Interviewer: The target is a bacterial transcriptional regulator of the Xre family.

Its sequence is: MRTREIRQGQTMREDARSRIARHVRRLRVLRGLSQERLAELADLHRTYVGAVERGERNVSVATVERLATALGVDVSELLRPTQPTT

The starting nanobody, numbered sequentially along its chain, is: EVQLVESGGGLVQPGRSLTLSCAASGFTVRSYWMGWYRQAPGKQRELVAAIVLSRTKYADSVKGRFTISRDNAKNSIYLQMNSLRPEDTALYYCAKIRPPGWGNFSESNVDYWGQGTQVTVSS

A model of the two together, with the target as the first chain:
């Protein structure tokens, strides 16, 4: 069982904010990008990506699209459910 | 299916200008890294210019002379080439690029290529 809880009732395991945080971090690290560099590429303030990855921001759809574009993935990849391990 | 169709190449005299166009289909250029590469005979394809969101990157050899742009309504990118030199002679390719990490614009990082358009700069 994951230690994270889903509070809002949309998903029993992980809400959208947490999915975005996890996938942004995963993809950023995979591509060898610092948080500042990803923010620069996505036209975001240099500290914004760090806040997103810590789950401290309520990220707008437009911002998710900019992050997805900078990371070279479809928006749906940033919302992919937890536990793809099979 | 993804298609990239370049146009605008030709034979021009040194010092002149040329505009290359790339019309994309099968995906939205606004949502991806896009770029222009060129290949002179006997060389690897090299990045000329790239664009993502509001960010652009240029090869040092073309900075100040070439400008990449994007028209989202036409799903197209362009390369304005000013002050052309004989060393700009090459086959120019439009490309859909995977996010390069820091500085990795090698041709191995390209998802899709156009067919290329020839630019020849000669007296």
């Amino acid at each position: 069982m994951r230690t994270r809880e889903i509070r809002q009732g949309q998903t029993m395991r992980e809400d959208a904010r947490s999915r975005i945080a996890r996938h942004v971090r995963r993809l950023r690290v995979l591509r060898g990008l610092s948080q500042e560099r990803l923010a620069e590429l996505a036209d975001l303030h240099r500290t914004y990506v760090g806040a997103v990855e810590r789950g401290e921001r309520n990220v707008s759809v437009a911002t998710v699209e900019r992050l997805a574009t900078a990371l070279g993935v479809d928006v749906s990849e940033l919302l992919r459910p937890t536990q793809p391990t099979t | 299916e993804v298609q990239l169709v370049e146009s605008g190449g030709g034979l021009v005299q040194p010092g002149r200008s040329l505009t290359l166009s790339c019309a994309a289909s099968g995906f939205t250029v606004r949502s991806y890294w896009m770029g222009w590469y060129r290949q002179a005979p006997g060389k690897q394809r090299e990045l000329v210019a790239a664009i993502v969101l509001s960010r652009t990157k240029y090869a040092d050899s073309v900075k100040g002379r070439f400008t990449i742009s994007r028209d989202n309504a036409k799903n197209s990118i362009y390369l304005q080439m000013n002050s052309l030199r004989p060393e700009d002679t090459a086959l120019y390719y439009c490309a859909k690029i995977r996010p390069p990490g820091w500085g990795n614009f090698s041709e191995s990082n390209v998802d899709y290529w156009g067919q290329g358009t020839q630019v020849t700069v000669s007296s």

All structures and effects on binding here are computed, not measured.

What does S31Y/W33F/S54D do to the nanobody?

Designer: In the binder's CDR1 loop, S31 grazes target T69, while W33 rests on target L41 and hydrogen-bonds to the A70 backbone. In CDR2, S54 hydrogen-bonds to target D43. Predicted binding is far weaker, with no reliable pose. Phenylalanine lacks tryptophan's ring NH, and aspartate may repel D43.

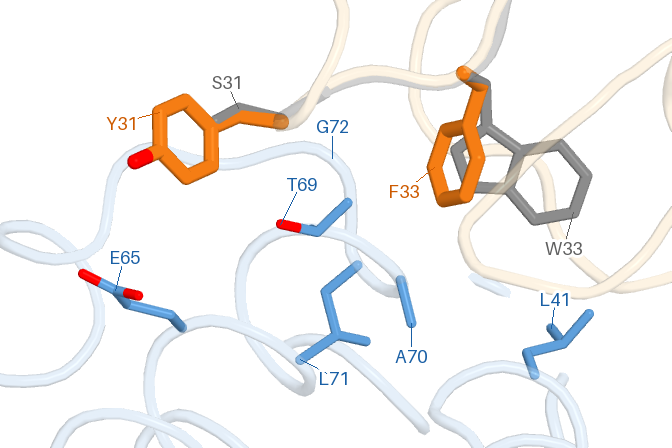
S31Y/W33F overlaid on the earlier pose near target L41, T69 and A70, with old side chains gray, new ones orange and target residues blue. In every panel, a dashed line is a polar contact in that particular model; a bond that most other predictions lack is treated as absent in the text.

Interviewer: What about R30M/W33L?

Designer: The start is still our reference, the best design so far. Its CDR1 residue R30 only brushes target T69, while W33 engages target L41 and A70. The candidate scores far below it and cannot be placed with confidence. Losing tryptophan's broad ring and hydrogen bond seems the likelier cause.

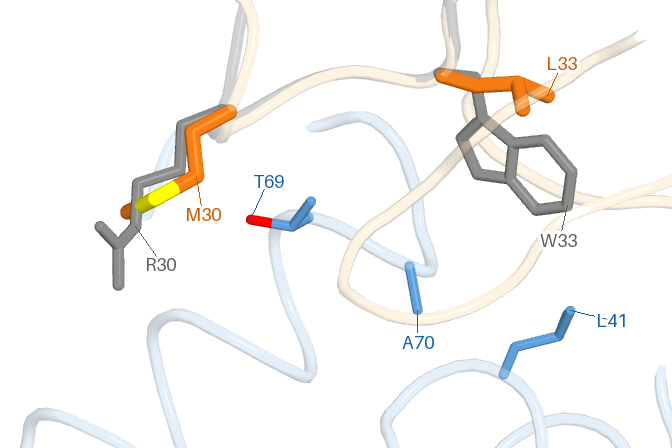
R30M/W33L on the reference pose, beside target L41, T69 and A70.

Interviewer: And S31L/W33A/V52M?

Designer: Along with S31 and W33, this changes V52 in CDR2, which leans on target T69. The calculation strongly disfavors it. No dependable pose emerges, but alanine would plausibly leave a gap over target L41.

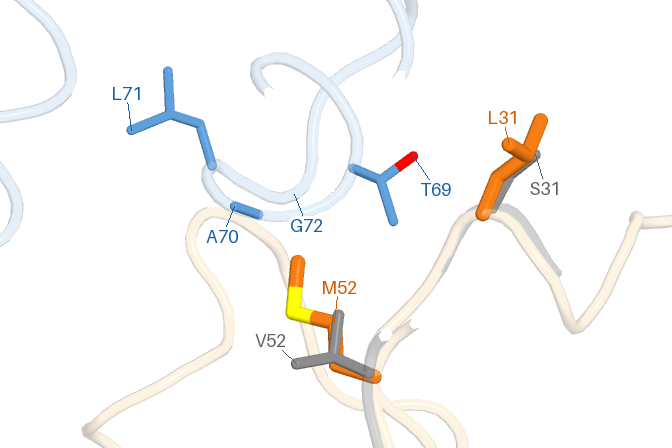
S31L and V52M on the reference pose, near target T69 through G72.

Interviewer: How does L53N/P100A/G101A fare?

Designer: L53 in CDR2 sits against target A42, R66 and T69. In CDR3, P100 has no lasting contact and G101 skims target R31 and L33. This candidate is predicted to bind more tightly and becomes the reference. N53 still meets R66 and T69 and hydrogen-bonds to the target backbone at L41 and R66. Binder W33 adds a bond to the T69 backbone and W102 reaches L41, though P99 leaves R31. The alanines make only glancing contact, so the amide's bonds may explain the gain, but so could a reshaped CDR3.

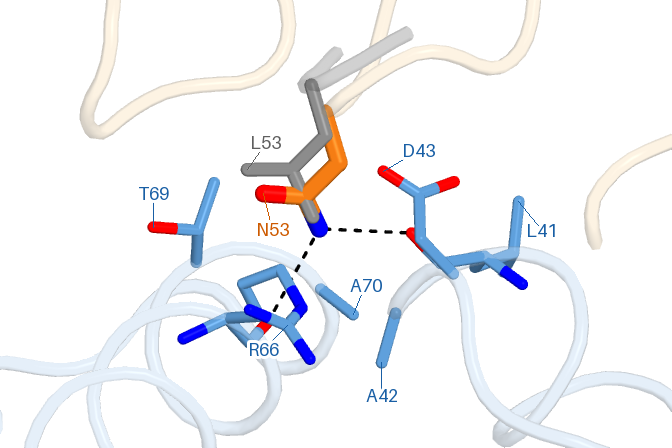
L53N among target L41, A42, R66 and T69.

Interviewer: What happens with N53D/P99Y/W102L?

Designer: Besides N53, this replaces CDR3 residues P99, which lies against target L71 and G72, and W102, which covers target R37 and L41. It is a much poorer predicted binder, of uncertain placement. Aspartate's side chain cannot donate hydrogen bonds to backbone carbonyls, and leucine covers less surface than tryptophan; either could matter.

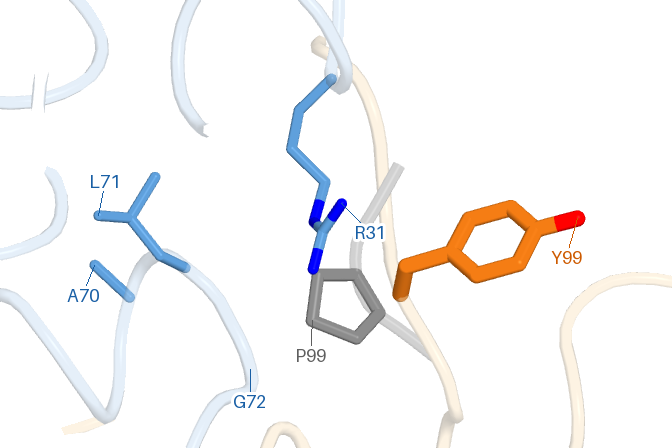
P99Y on the reference pose, near target R31, L71 and G72.

Interviewer: And K57F/P99L?

Designer: K57 in CDR2 has no steady partner, and P99 touches target L71 and G72. Predicted binding is far stronger, so both mutations carry forward. F57 settles against target L41, and the L99 backbone hydrogen-bonds to target R31. Binder S31 and V52 engage target T69 and W102 reaches target L33, although W33 loses its packing against A70. Phenylalanine probably extends the hydrophobic cover over L41, while removing proline may free the backbone. Their shares cannot be separated.

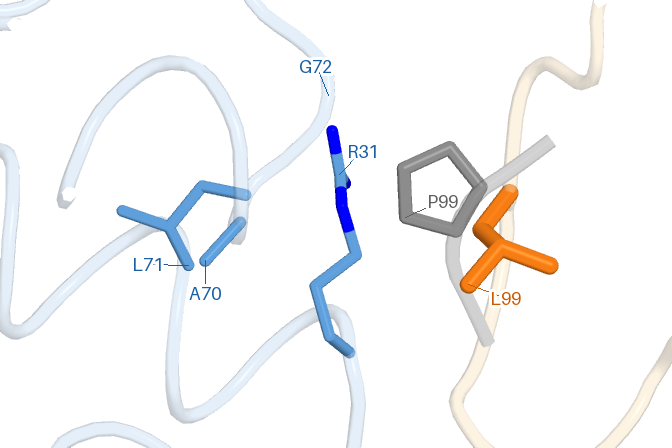
P99L beside target R31, L71 and G72.

Interviewer: What does S31F/W33A/N53V give?

Designer: All of the old residues hydrogen-bond to the target: S31 to T69, W33 to the T69 and A70 backbone, and N53 to the L41 and R66 backbone. The candidate scores far below the reference and has no clear pose. Alanine and valine cannot supply those side-chain bonds, which may be why.

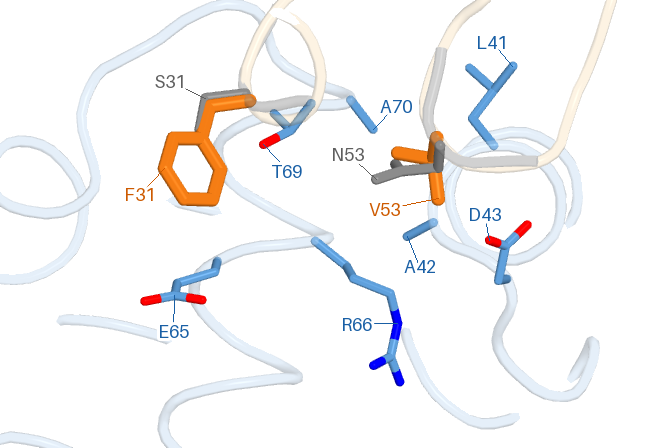
S31F and N53V on the reference pose, near target L41, R66 and T69.

Interviewer: What about S54G/L99W?

Designer: Binder S54 bonds to target D43 through both backbone and hydroxyl, and the L99 backbone bonds to target R31. The pair is predicted to bind much more weakly. G54 hardly reaches D43, and W99 lies against R31 without the bond. The lost hydrogen bonds apparently outweigh gains elsewhere, including one from binder W102 to the target's G32 backbone.

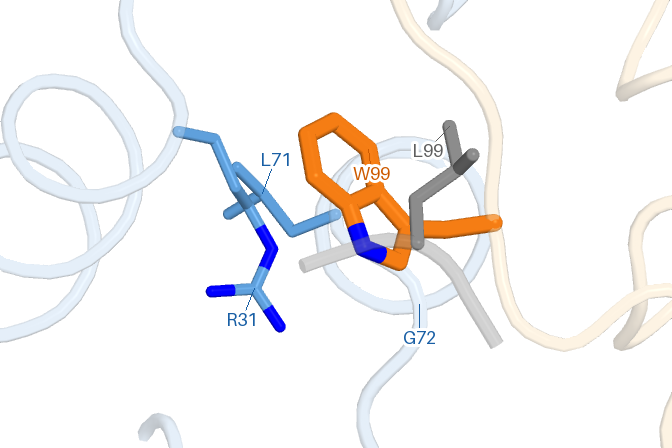
L99W beside target R31, L71 and G72.

Interviewer: How about R30K/V52D/A100K?

Designer: Binder V52 rests on target T69, which R30 grazes, and A100 brushes target L30 and R31. This is heavily disfavored by the calculation, leaving no trustworthy pose. Burying aspartate could be costly, as could putting lysine near the positive R31.

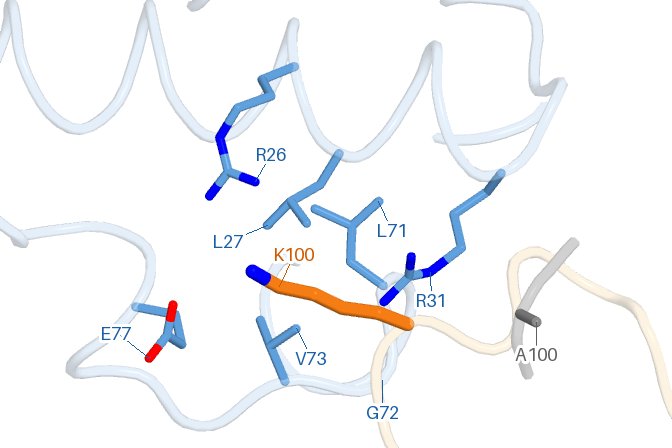
A100K on the reference pose, near target R26, L27, R31 and E77.

Interviewer: And N53D/S54G/A101V?

Designer: Binder N53 bonds to the target backbone, S54 holds target D43, and A101 skims target R31. Predicted binding is much weaker, and the pose is unresolved. The mutations remove hydrogen-bond donors and bring a negative charge near D43, both plausible penalties.

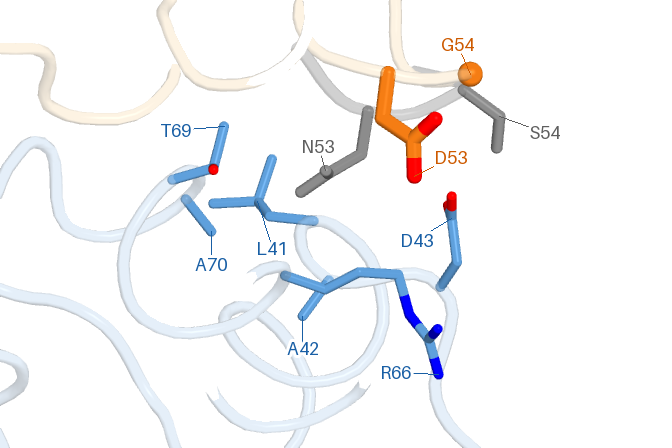
N53D and S54G on the reference pose, near target L41, D43 and R66.

Interviewer: What comes of N53V/W102D?

Designer: N53 changes along with W102, whose ring spans target L33, R37 and L41 while its backbone bonds to that of R31. The result is a far poorer predicted binder. V53 touches target A42 and T69 without hydrogen bonds, D102 merely grazes R31, and binder S54 loses its backbone bond to target D43. A small acid probably cannot replace the ring on this largely nonpolar patch.

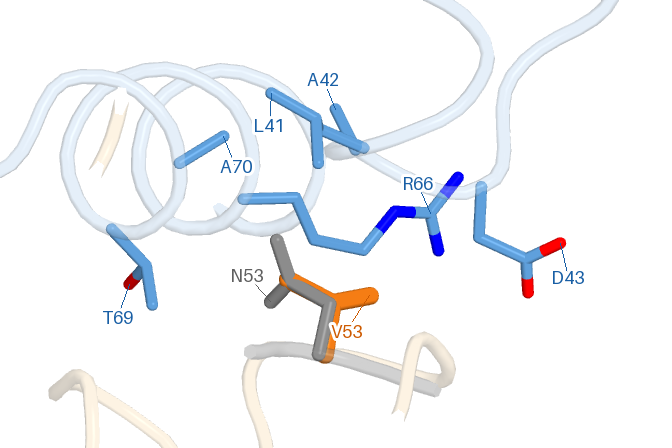
N53V among target A42, D43, R66 and T69.

Interviewer: What about N53L/F57H?

Designer: Binder N53 bonds to the backbone of target L41 and R66, and F57 leans on L41. The candidate scores far below the reference, with no settled pose. Leucine gives up the amide's bonds, and the more polar histidine may suit L41 less well, but this pair cannot tell us which matters.

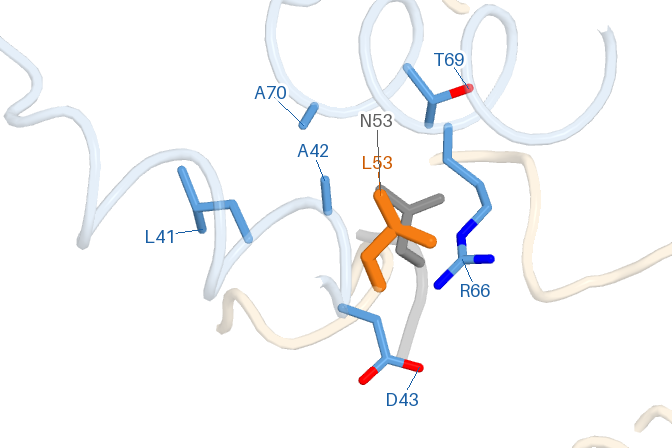
N53L beside target L41, A42, R66 and T69.

Interviewer: How does N53V/A101P/W102F compare?

Designer: It replaces the backbone-bonding N53, the A101 that brushes target R31, and the W102 that covers target L33, R37 and L41. The calculation disfavors it by a wide margin. V53 meets target A42, R66 and T69, P101 meets L33, and F102 rests only on G32. Binder S54 again loses its backbone bond. The smaller ring seems unable to span tryptophan's patch, though the other mutations may contribute.

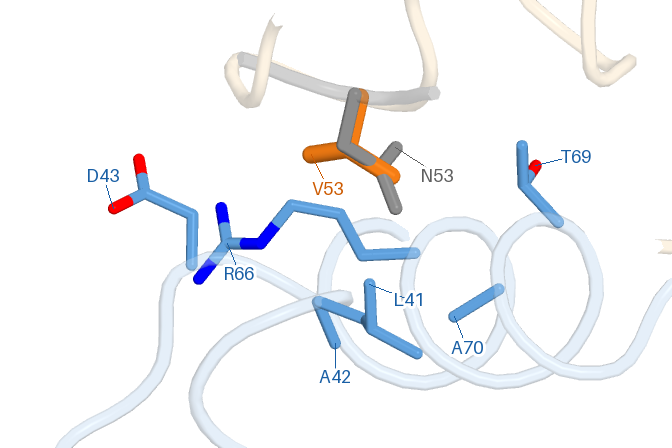
N53V with target L41, A42, R66 and T69.

Interviewer: And V52N/S54K?

Designer: Binder V52 contacts target T69, and S54 bonds to target D43. This is predicted to bind far more weakly, and no convincing pose appears. Lysine might look like a partner for D43, but it may be too long for serine's place, while asparagine sacrifices valine's nonpolar surface.

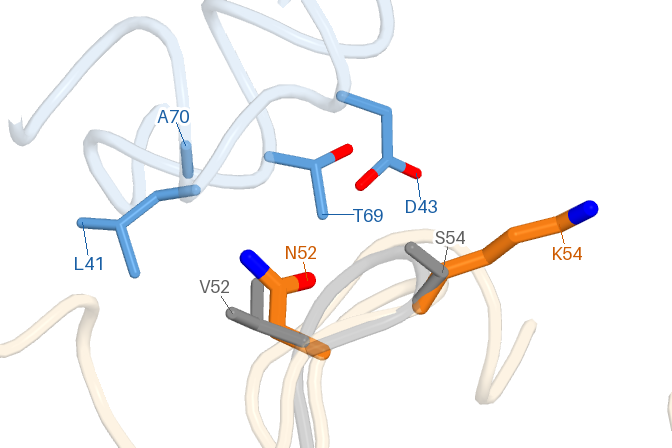
V52N/S54K on the reference pose, near target D43 and T69.

Interviewer: What does N53L/S54G do?

Designer: The old side chains bond to the target's L41 and R66 backbone and to D43, respectively. Predicted binding is far weaker. There is no reliable pose to inspect, but neither new residue offers a side-chain hydrogen bond, and glycine may loosen CDR2.

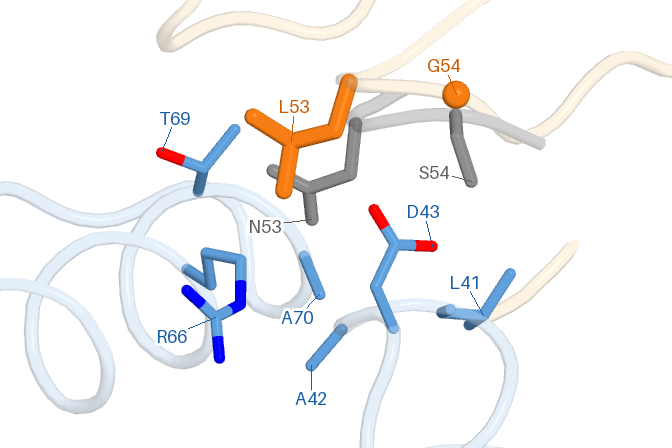
N53L/S54G on the reference pose, near target L41, D43 and R66.

Interviewer: What about N53Y/S54K/R55M?

Designer: This changes those same positions plus R55 in CDR2, which lies against target E40 and L41 and forms a salt bridge with E40, albeit near the like-charged R37. It scores far below the reference and lacks a credible pose. Tyrosine and lysine may crowd the site, and methionine forfeits the salt bridge.

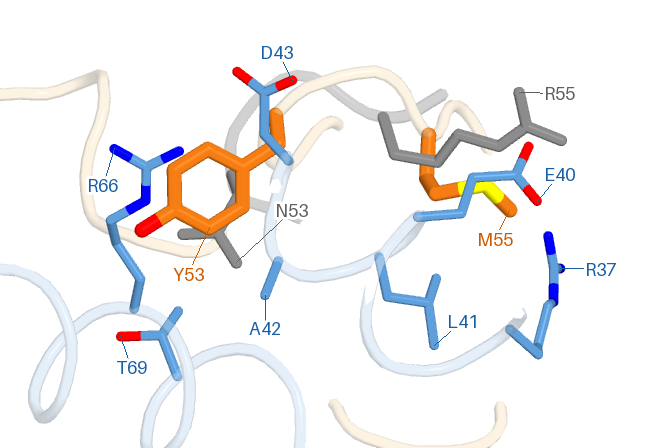
N53Y and R55M near target R37, E40, L41 and R66.

Interviewer: And N53V/W102F?

Designer: Binder N53 bonds to target L41 and R66, and W102 spreads across target L33, R37 and L41. This is a much poorer predicted binder, with its placement in doubt. The loss recurs without A101P, suggesting that valine, phenylalanine or both suffice to cause it.

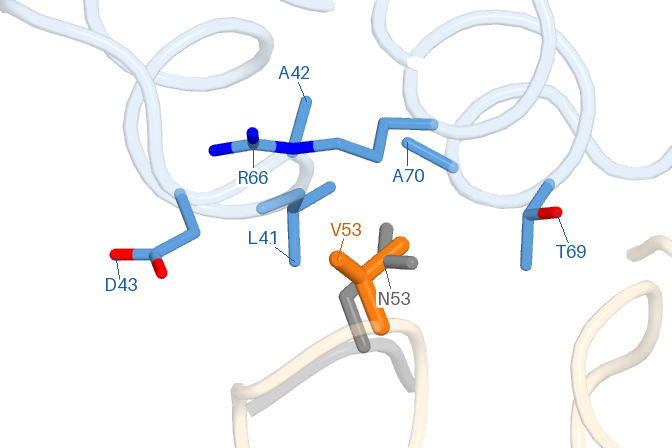
N53V near target L41, A42, R66 and T69.

Interviewer: What happens with N53L/A101Q?

Designer: Binder N53 has its bonds to the target backbone, and A101 only skims target R31. The calculation favors this candidate, making it the reference. L53 fits against target A42, R66 and T69, Q101 lightly touches target L30, R31 and G32, and binder L99 gains contact with target L71. Binder S54 loses its backbone bond to D43, so the contacts do not clearly explain the gain. Leucine's earlier losses may therefore owe more to F57H and S54G, unless glutamine compensates for it here.

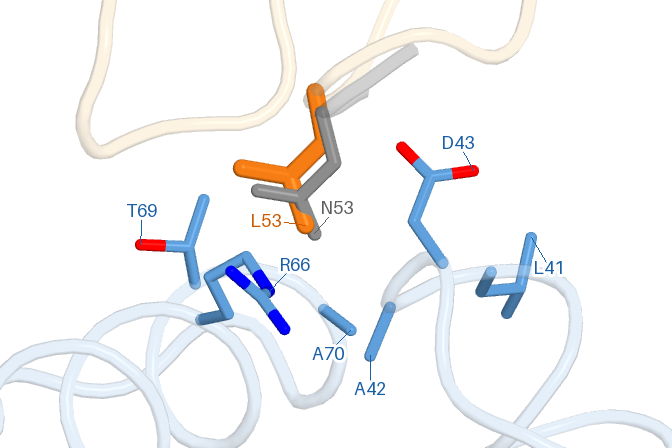
N53L among target A42, D43, R66 and T69.

Interviewer: How about F57Y/L99R?

Designer: Binder F57 rests on target L41, while L99 lies against target R31 and L71 and bonds to R31 through its backbone. Predicted binding is much weaker, without a dependable pose. Arginine may be repelled by R31, and tyrosine's hydroxyl may fit poorly near L41.

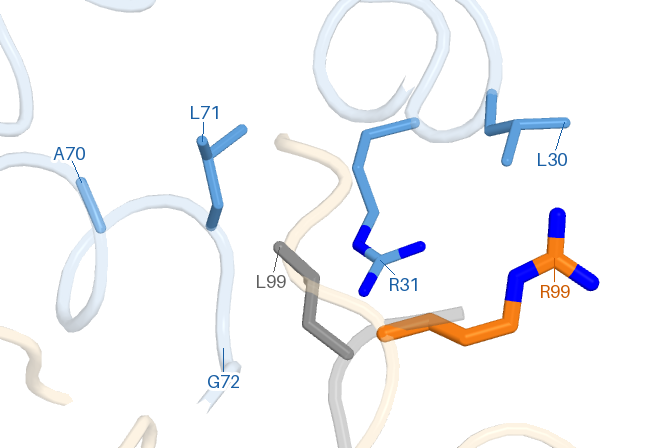
L99R near target L30, R31 and L71.

Interviewer: Which design comes out best overall?

Designer: The one made by N53L/A101Q, which is predicted to bind far more tightly than the start. Position 53 is back to leucine, so the net mutations are K57F/P99L/P100A/G101Q.

Its sequence is: EVQLVESGGGLVQPGRSLTLSCAASGFTVRSYWMGWYRQAPGKQRELVAAIVLSRTFYADSVKGRFTISRDNAKNSIYLQMNSLRPEDTALYYCAKIRLAQWGNFSESNVDYWGQGTQVTVSS

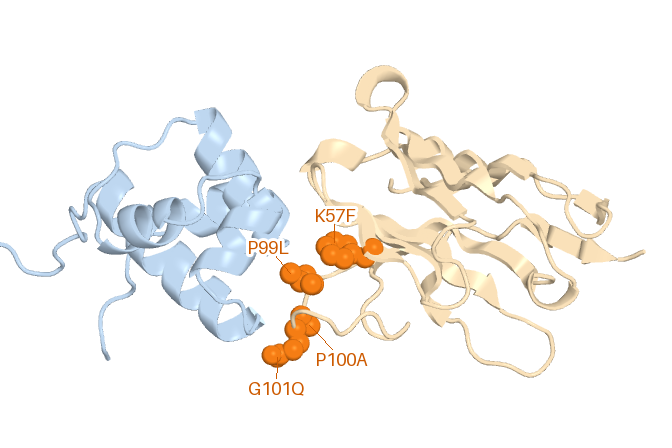
The whole final complex, with the target pale blue, the binder pale orange and side chains that differ from the start as orange spheres.

Interviewer: What does this target want from a binder?

Designer: The predictions favor aromatic cover around target L41, supplied by binder W33, F57 and W102. W33 also bonds to the target backbone at T69 and A70, and W102 extends over target L33 and R37.

In CDR2, they favor a compact, nonpolar V52 against target T69, a small hydroxyl at S54 for target D43, and a positive R55, which in the final model forms a salt bridge with D43 and bonds to the E40 backbone. Binder position 53 can use leucine for packing or asparagine for hydrogen bonds. In CDR3, the favored design has leucine at 99 against target R31 and L71, while positions 100 and 101 are peripheral and accept some change.

The calculation disfavors every candidate that shrinks either of those tryptophans, replaces S54, makes F57 more polar, puts valine at 53, adds an acid at 52 or 53, or adds a positive charge at 99 or 100. Since the mutations always come in groups, each of these preferences is an inference.